# Minibinder replacements against a DUF4864 domain-containing protein

The surface covered by the binder spanned both helices and strands of the target, a DUF4864 domain-containing protein from Alphaproteobacteria. Its helical side offered nonpolar side chains and exposed glycines with charged residues alongside, while its strands mixed charged and nonpolar groups.

Target sequence: MPSPRSLFLLFVLVFGQALPAAAQDNAPKADKSGIVKVIQGQLAAFQADRAADAFSYASPGIQAMFGTPDRFMEMVRGGYMPVYRPREVQFLDLVVEGGRLAQRVLLVGPDGLPVVAWYFMEKQADGAWRIDGVELRGSEDRTT

Starting 64-residue minibinder: DIEKIFIFLFAEFVDLKKNGGDEEEIKKVKKLLKKYYKELKKKFPKSGHRFSFFEAMYKAVLSN

This is the structural model for those sequences.
Amino acid sequence: MPSPRSLFLLFVLVFGQALPAAAQDNAPKADKSGIVKVIQGQLAAFQADRAADAFSYASPGIQAMFGTPDRFMEMVRGGYMPVYRPREVQFLDLVVEGGRLAQRVLLVGPDGLPVVAWYFMEKQADGAWRIDGVELRGSEDRTT
Amino acid sequence: DIEKIFIFLFAEFVDLKKNGGDEEEIKKVKKLLKKYYKELKKKFPKSGHRFSFFEAMYKAVLSN
């Protein structure tokens, strides 16, 4: 039982902080409720076909990449149907992957197939959250 | 730049599929999308999270 004492201390510190993955010294403080509100806002904007509104939730880098709300919306309709028209939305854990904060969301699109969307979040200088990327992953991610 | 070219071509592909476009035009656009996707893979590290948009778009092209 008295295995590595340093590993025990690291585990205690991680669990005692109650952070979603605060293993790094400079990891930003997570605000899950604010992040969830941003993602819910964008999902609602897609369902209402409010392209400019949906685009406003994207980070400045993503906005520069797509250029216009219409180009962004075309990408979402063409490549992100579970995000564009979800039949089910279930927020999962907020995690850190590769030093980047990601909110995982279980989505079921019109084809009835579940995916886990990894929303990579970027905190702005004014403290607001923006969506800096969305990766759709298969069923293996649902076990997390 | 390659990102904007790919995004433009993808928008054209989606429009052609939605509006029942000419099959030969669709094939030409798919061929260009494949070409520029290969160039995007060379430019971006394999695991870049923003690259996931191009992966999702290209996956949709392959399934249609």

At the outset, the binder's first helix lay against target M65, F66, R71, E74, M75 and G78. Its third helix shared part of that patch and extended to target Y80 and the strand residues R100, F120 and D132 to E135.

Nothing here was measured: the structures were predicted, and each effect on binding was judged from how a computer model rated the interface. Every candidate was built from, and compared with, the best design so far, called the template. All replacements were in the binder.

## Candidate 1: A11L, F53I and K59R

Predicted affinity increased, and this candidate became the template. In the first helix, L11 met target R71 and E74 as alanine had, offering more hydrocarbon to the nonpolar stems of those side chains. In the third helix, I53 kept phenylalanine's contacts with target F66 and M75 but had less reach toward I62, Y80 and G133. Neither lysine nor arginine at binder position 59 had a steady partner. Better packing by leucine was a plausible cause, though no replacement was tested alone.

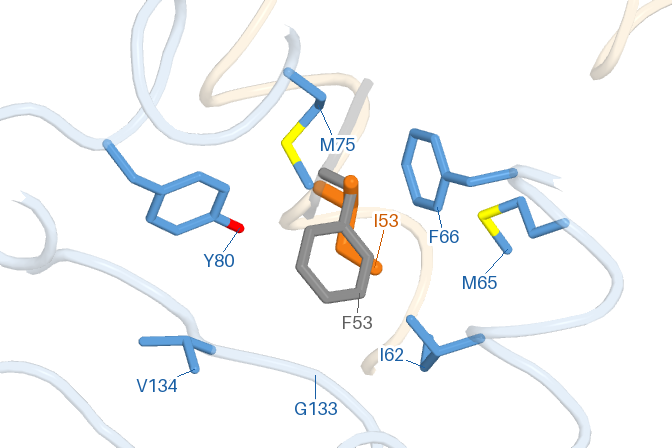
F53I near target I62, F66, M75 and Y80, with the old side chain in gray, the new one in orange and target residues in blue. Dashes in these pictures mark polar contacts in a single prediction; the discussion ignores those that don't recur across predictions.

## Candidate 2: L11E and H49Y

This pair was far inferior by the score, and the template stayed. No reliable binding arrangement emerged. Binder H49, in the third helix, had rested against target R100, F120 and D132 and hydrogen-bonded to R100 and D132. Tyrosine may have been too long for that site, while glutamate at binder position 11 risked repulsion from target E74.

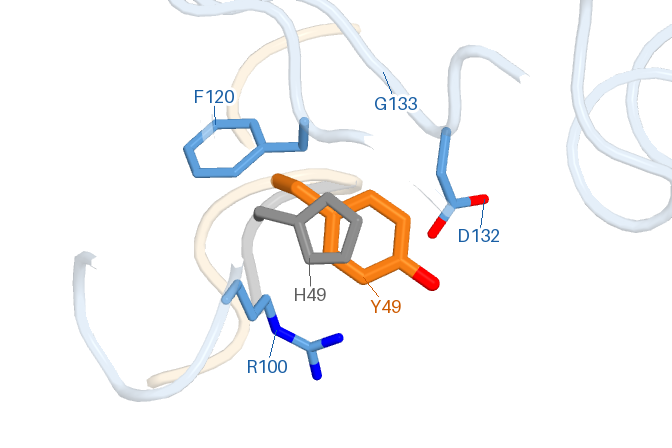
H49Y laid onto the template's pose, beside target R100, F120 and D132.

## Candidate 3: F10L, K18I and H49W

The modelled interaction got much weaker, so the candidate was dropped. Binder W49 still touched target R100, F120 and D132 but made none of histidine's hydrogen bonds. The binder shifted, and its R50 lost a salt bridge to target D132. In the first helix, L10 gave up phenylalanine's contact with target G78, while position 18 stayed peripheral. A bulky indole may have displaced the binder, although the shorter side chain at position 10 could also have contributed.

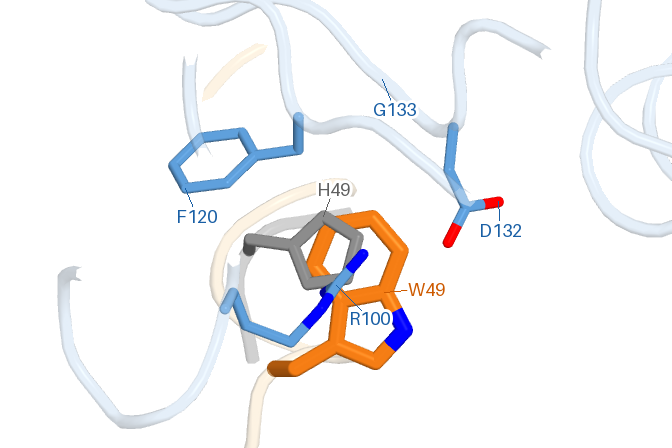
H49W with target R100, F120, D132 and G133.

## Candidate 4: F8Q, F10T and H49T

These replacements were predicted to be strongly deleterious and were not kept. The model could not place the binder with confidence. Binder F8 had lacked a steady partner, whereas F10 had covered target G78 and H49 had bonded to the strands. Threonine could have left a gap over the glycine, and its branching near the backbone generally suits helices poorly, but the causes could not be separated.

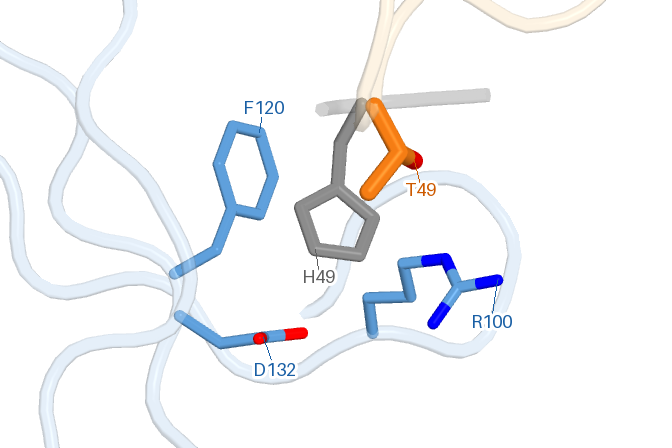
H49T superimposed on the template's pose, near target R100, F120 and D132.

## Candidate 5: R50P and A56E

The candidate was predicted to bind more weakly, leaving the template in place. In the third helix, R50 had lain against target G61 and I62 and paired with D132, whereas proline only grazed R100. Binder E56 kept alanine's contact with target Y80 and added packing and a backbone hydrogen bond at L136. However, binder H49 and S52 lost their hydrogen bonds to the backbone of target D132 and V134, respectively. Proline's short, rigid ring may have cost more than glutamate gained.

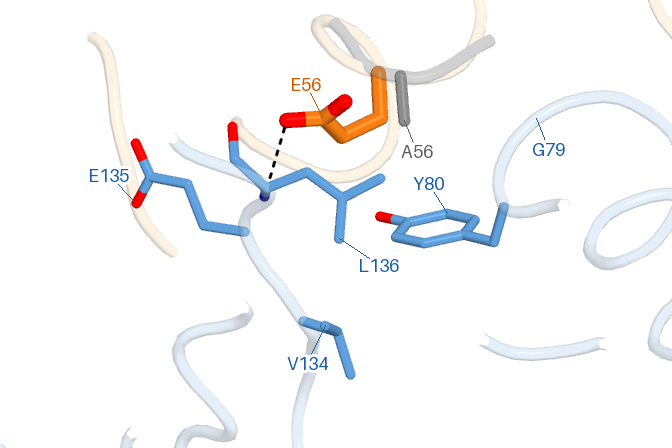
A56E beside target Y80, E135 and L136.

## Candidate 6: S47G and G48D

The modelled interaction got stronger, and both replacements entered the template. They lay in the loop before the binder's third helix. S47 had only brushed target R100, but G47 hydrogen-bonded to it through the backbone. Like the glycine it replaced, D48 had no lasting target contact. Moving the flexible glycine by one position may have let the loop turn its backbone toward the arginine.

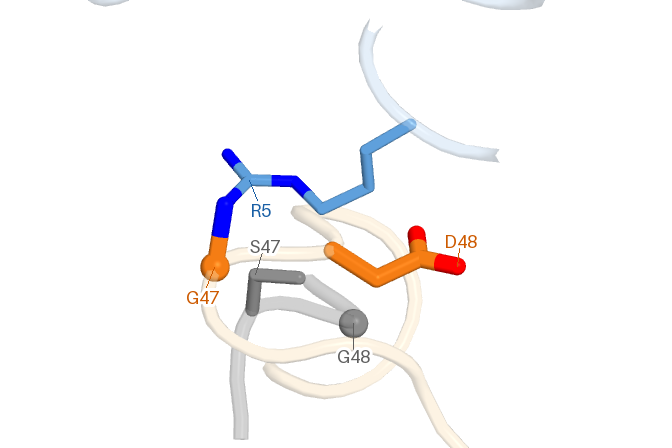
S47G and G48D, shown with target R5.

## Candidate 7: I7R, G47N and H49S

Predicted affinity decreased sharply, and the template was retained. The complex had no dependable pose. Binder I7, in the first helix, had packed against target M65 and F66, a greasy patch presumably ill suited to arginine's charge. Asparagine could also have restricted the loop where G47 bonded to target R100, and serine removed the ring that had lain on the strands. This candidate alone could not assign the loss.

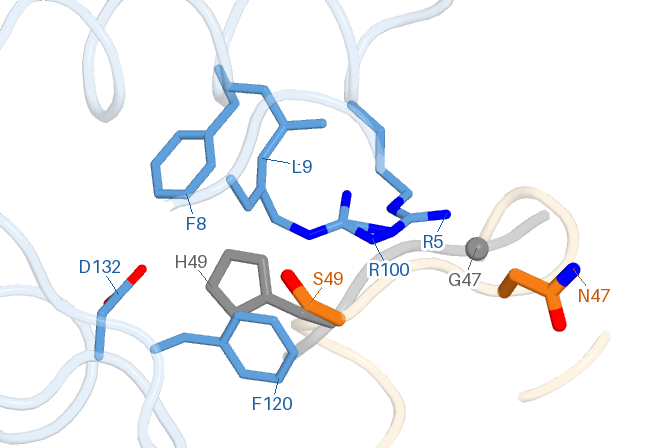
H49S and G47N laid onto the template's pose, with target R5, R100, F120 and D132.

## Candidate 8: K4R and V14Y

By the score, this candidate was far inferior, and it was set aside. Both replacements were in the first helix. R4 preserved lysine's hydrogen bond to the backbone of target A64, and Y14 settled against target G78, which valine had scarcely reached. These contacts did not explain the loss.

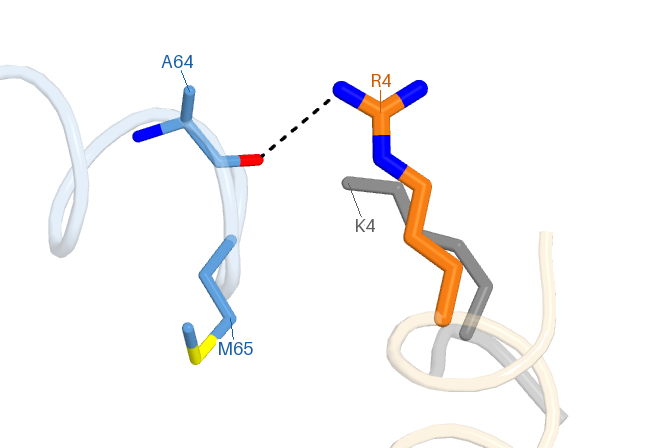
K4R next to target A64 and M65.

## Candidate 9: I7L and R50Y

Binding was predicted to be much weaker, so neither replacement was carried forward. Binder L7 kept isoleucine's contact with target F66 but lost M65. Y50 exchanged arginine's salt bridges to target E122 and D132 for packing against G61, I62, M65 and D132, plus a hydrogen bond to D132. Binder S52 also lost its bond to target V134, and binder I53 its contact with target G133. Either the altered branching at position 7 or the changes along the strand could have been responsible.

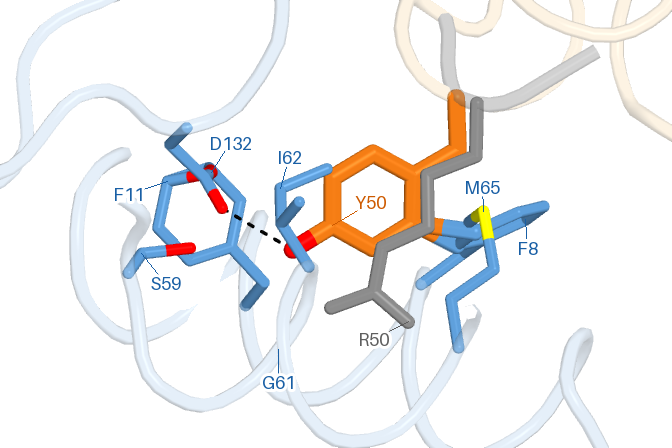
R50Y among target G61, I62, M65 and D132.

## Candidate 10: A56F

This single replacement was predicted to be strongly deleterious and was discarded. Alanine had fitted against target Y80 from the third helix, and with phenylalanine the model found no trustworthy pose. Since the flexible glutamate in candidate 5 had been accommodated here, the likely problem was the bulk of a rigid ring.

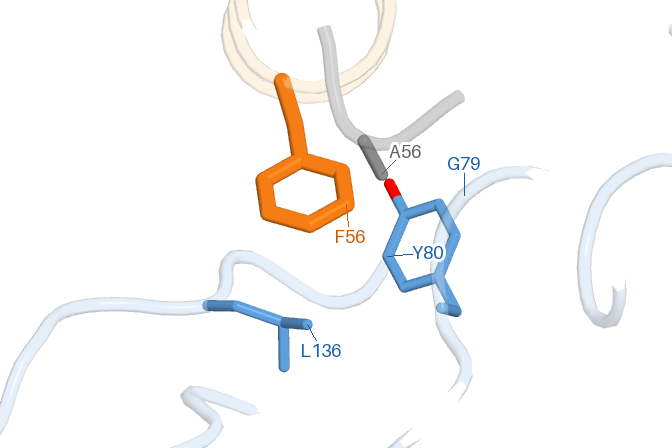
A56F with target G79, Y80 and L136.

## Candidate 11: K18H and R50Y

The pair was predicted to be neutral, and the template did not change. Binder H18 lost lysine's marginal contact with target E74. Y50 behaved as in candidate 9, trading salt bridges for packing and a hydrogen bond, with the same losses at target V134 and G133. Tyrosine therefore appeared tolerable, which pointed to I7L as the main liability in candidate 9, unless K18H had compensated here.

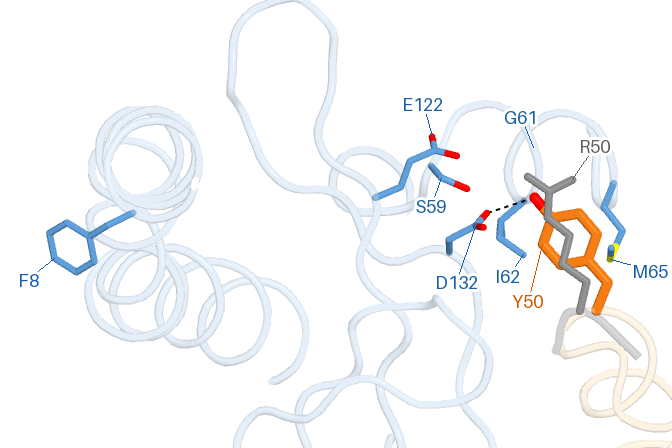
R50Y with target G61, I62, M65, E122 and D132.

## Candidate 12: F10I and A60P

A large decrease in predicted affinity ruled out this candidate. No convincing complex was modelled. Binder F10 had covered target G78, and A60 had lightly touched G78 and G79. Isoleucine may have covered that flat surface poorly, while proline, lacking a backbone amide hydrogen, could have disrupted the third helix.

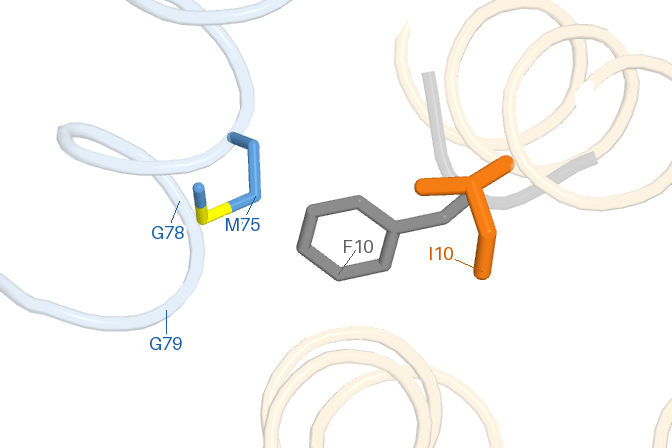
F10I near target M75, G78 and G79.

## Candidate 13: K18E, H49S and S52A

The modelled interaction got weaker, and the template stood. Binder E18 gained a salt bridge to target R77. S49 kept histidine's contact with target F120 and its bond to the D132 backbone, but lost the other contacts with R100 and D132. In the same helix, A52 still touched target E135 but lacked the hydroxyl that had bonded to the V134 backbone. Losing that bond may have outweighed the new charge pair.

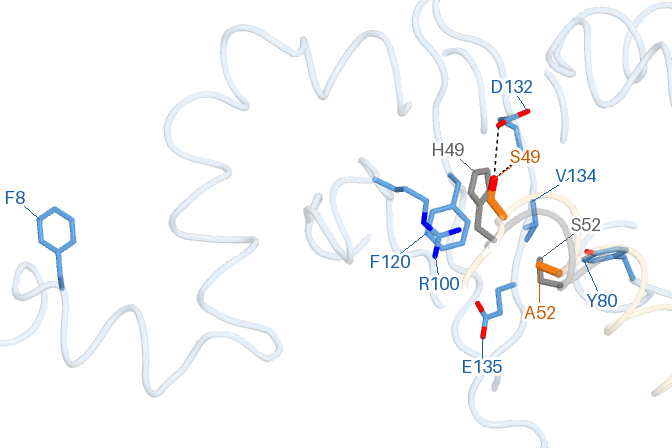
H49S and S52A with target Y80, F120, D132, V134 and E135.

## Candidate 14: H49S

Alone, H49S was predicted to be beneficial, and it joined the template. Serine packed less extensively than histidine but still touched target F120, and it hydrogen-bonded to R100 and to both the side chain and backbone of D132. Binder R50 gained contacts with target G61 and M65, although binder D48 came near the like-charged target D132. A small polar side chain apparently satisfied this site with less crowding. The result suggested that the losses in candidates 7 and 13 came from the accompanying replacements.

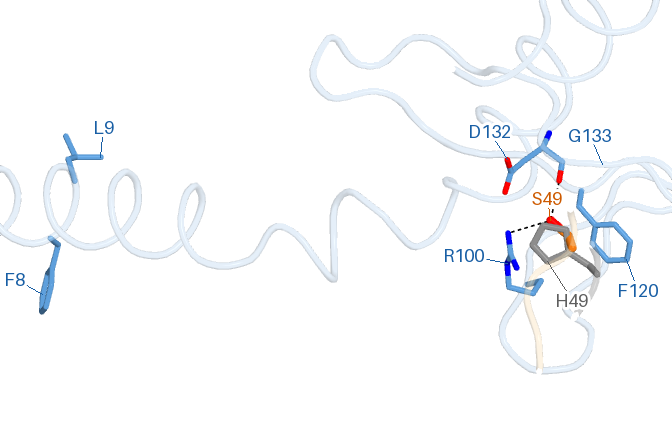
H49S beside target R100, F120, D132 and G133.

## Candidate 15: K18N and A60Y

This candidate was predicted to bind far more weakly and was not adopted. The binder's placement became uncertain. Its K18 had only skimmed target E74, and histidine had been tolerated there, so suspicion fell mainly on position 60. Tyrosine may have found too little room where alanine had approached target G78 and G79.

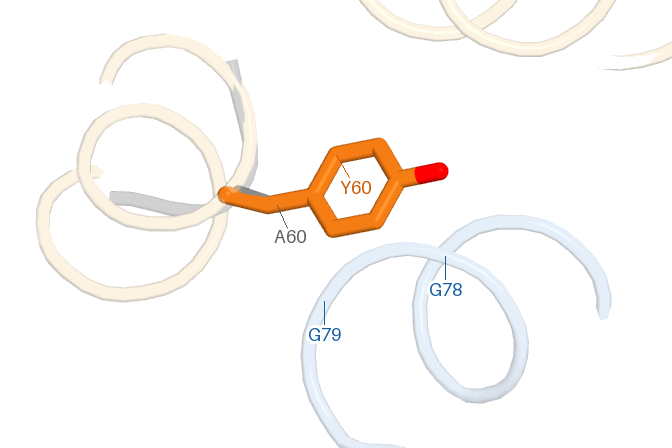
A60Y near target G78 and G79.

## Candidate 16: F8D and E55K

The candidate was superior by the score and became the template. In the first helix, D8 formed a salt bridge with target R71, where phenylalanine had had no steady partner. In the third, E55 had sat near the like-charged target E135, and K55 turned that encounter into a salt bridge. Binder K4 lost its hydrogen bonds to the backbone of target A64 and M65. Improved charge matching probably outweighed that loss, though the share of each replacement was unknown.

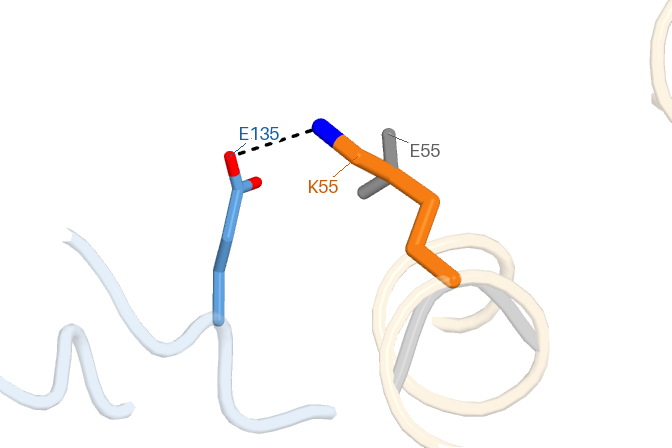
E55K with target E135.

## The final design

Candidate 16 was the best overall and was predicted to bind much more tightly than the starting design, with a confidently modelled interface. It carried F8D, A11L, S47G, G48D, H49S, F53I, E55K and K59R.

Final sequence: DIEKIFIDLFLEFVDLKKNGGDEEEIKKVKKLLKKYYKELKKKFPKGDSRFSIFKAMYRAVLSN

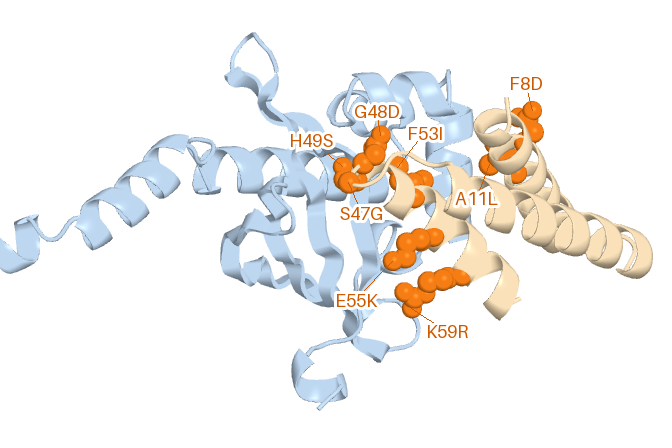
The final complex, with the target in pale blue, the binder in pale orange and side chains that differ from the start as orange spheres.

## What the predictions favored

On the target's helices, the predictions favored nonpolar cover. Binder I7, I53, F54 and M57 shared the patch formed by target I62, M65, F66 and M75, with binder F10 over target G78 and binder L11 along target R71 and E74. Every candidate that changed I7 or F10 fared much worse, although always with other replacements present.

On the strands, they favored small hydrogen-bonding residues: binder S49 at target D132, binder S52 at the target V134 backbone, and binder G47 presenting its backbone to target R100. Only serine at position 49 was shown to help in isolation. Binder position 50 appeared to accept arginine or tyrosine, both long enough to bridge the target's helix and D132. At the rim, opposite charges were favored together, with binder D8 facing target R71 and binder K55 facing target E135.

The clearest thing to avoid was a bulky ring at binder position 56. With less certainty, the predictions also disfavored large aromatics at positions 49 and 60, proline in the third helix, and a charge at position 7. Added contacts were no guarantee of a gain, as binder Y14, E18 and E56 each made new ones in candidates predicted to bind more weakly.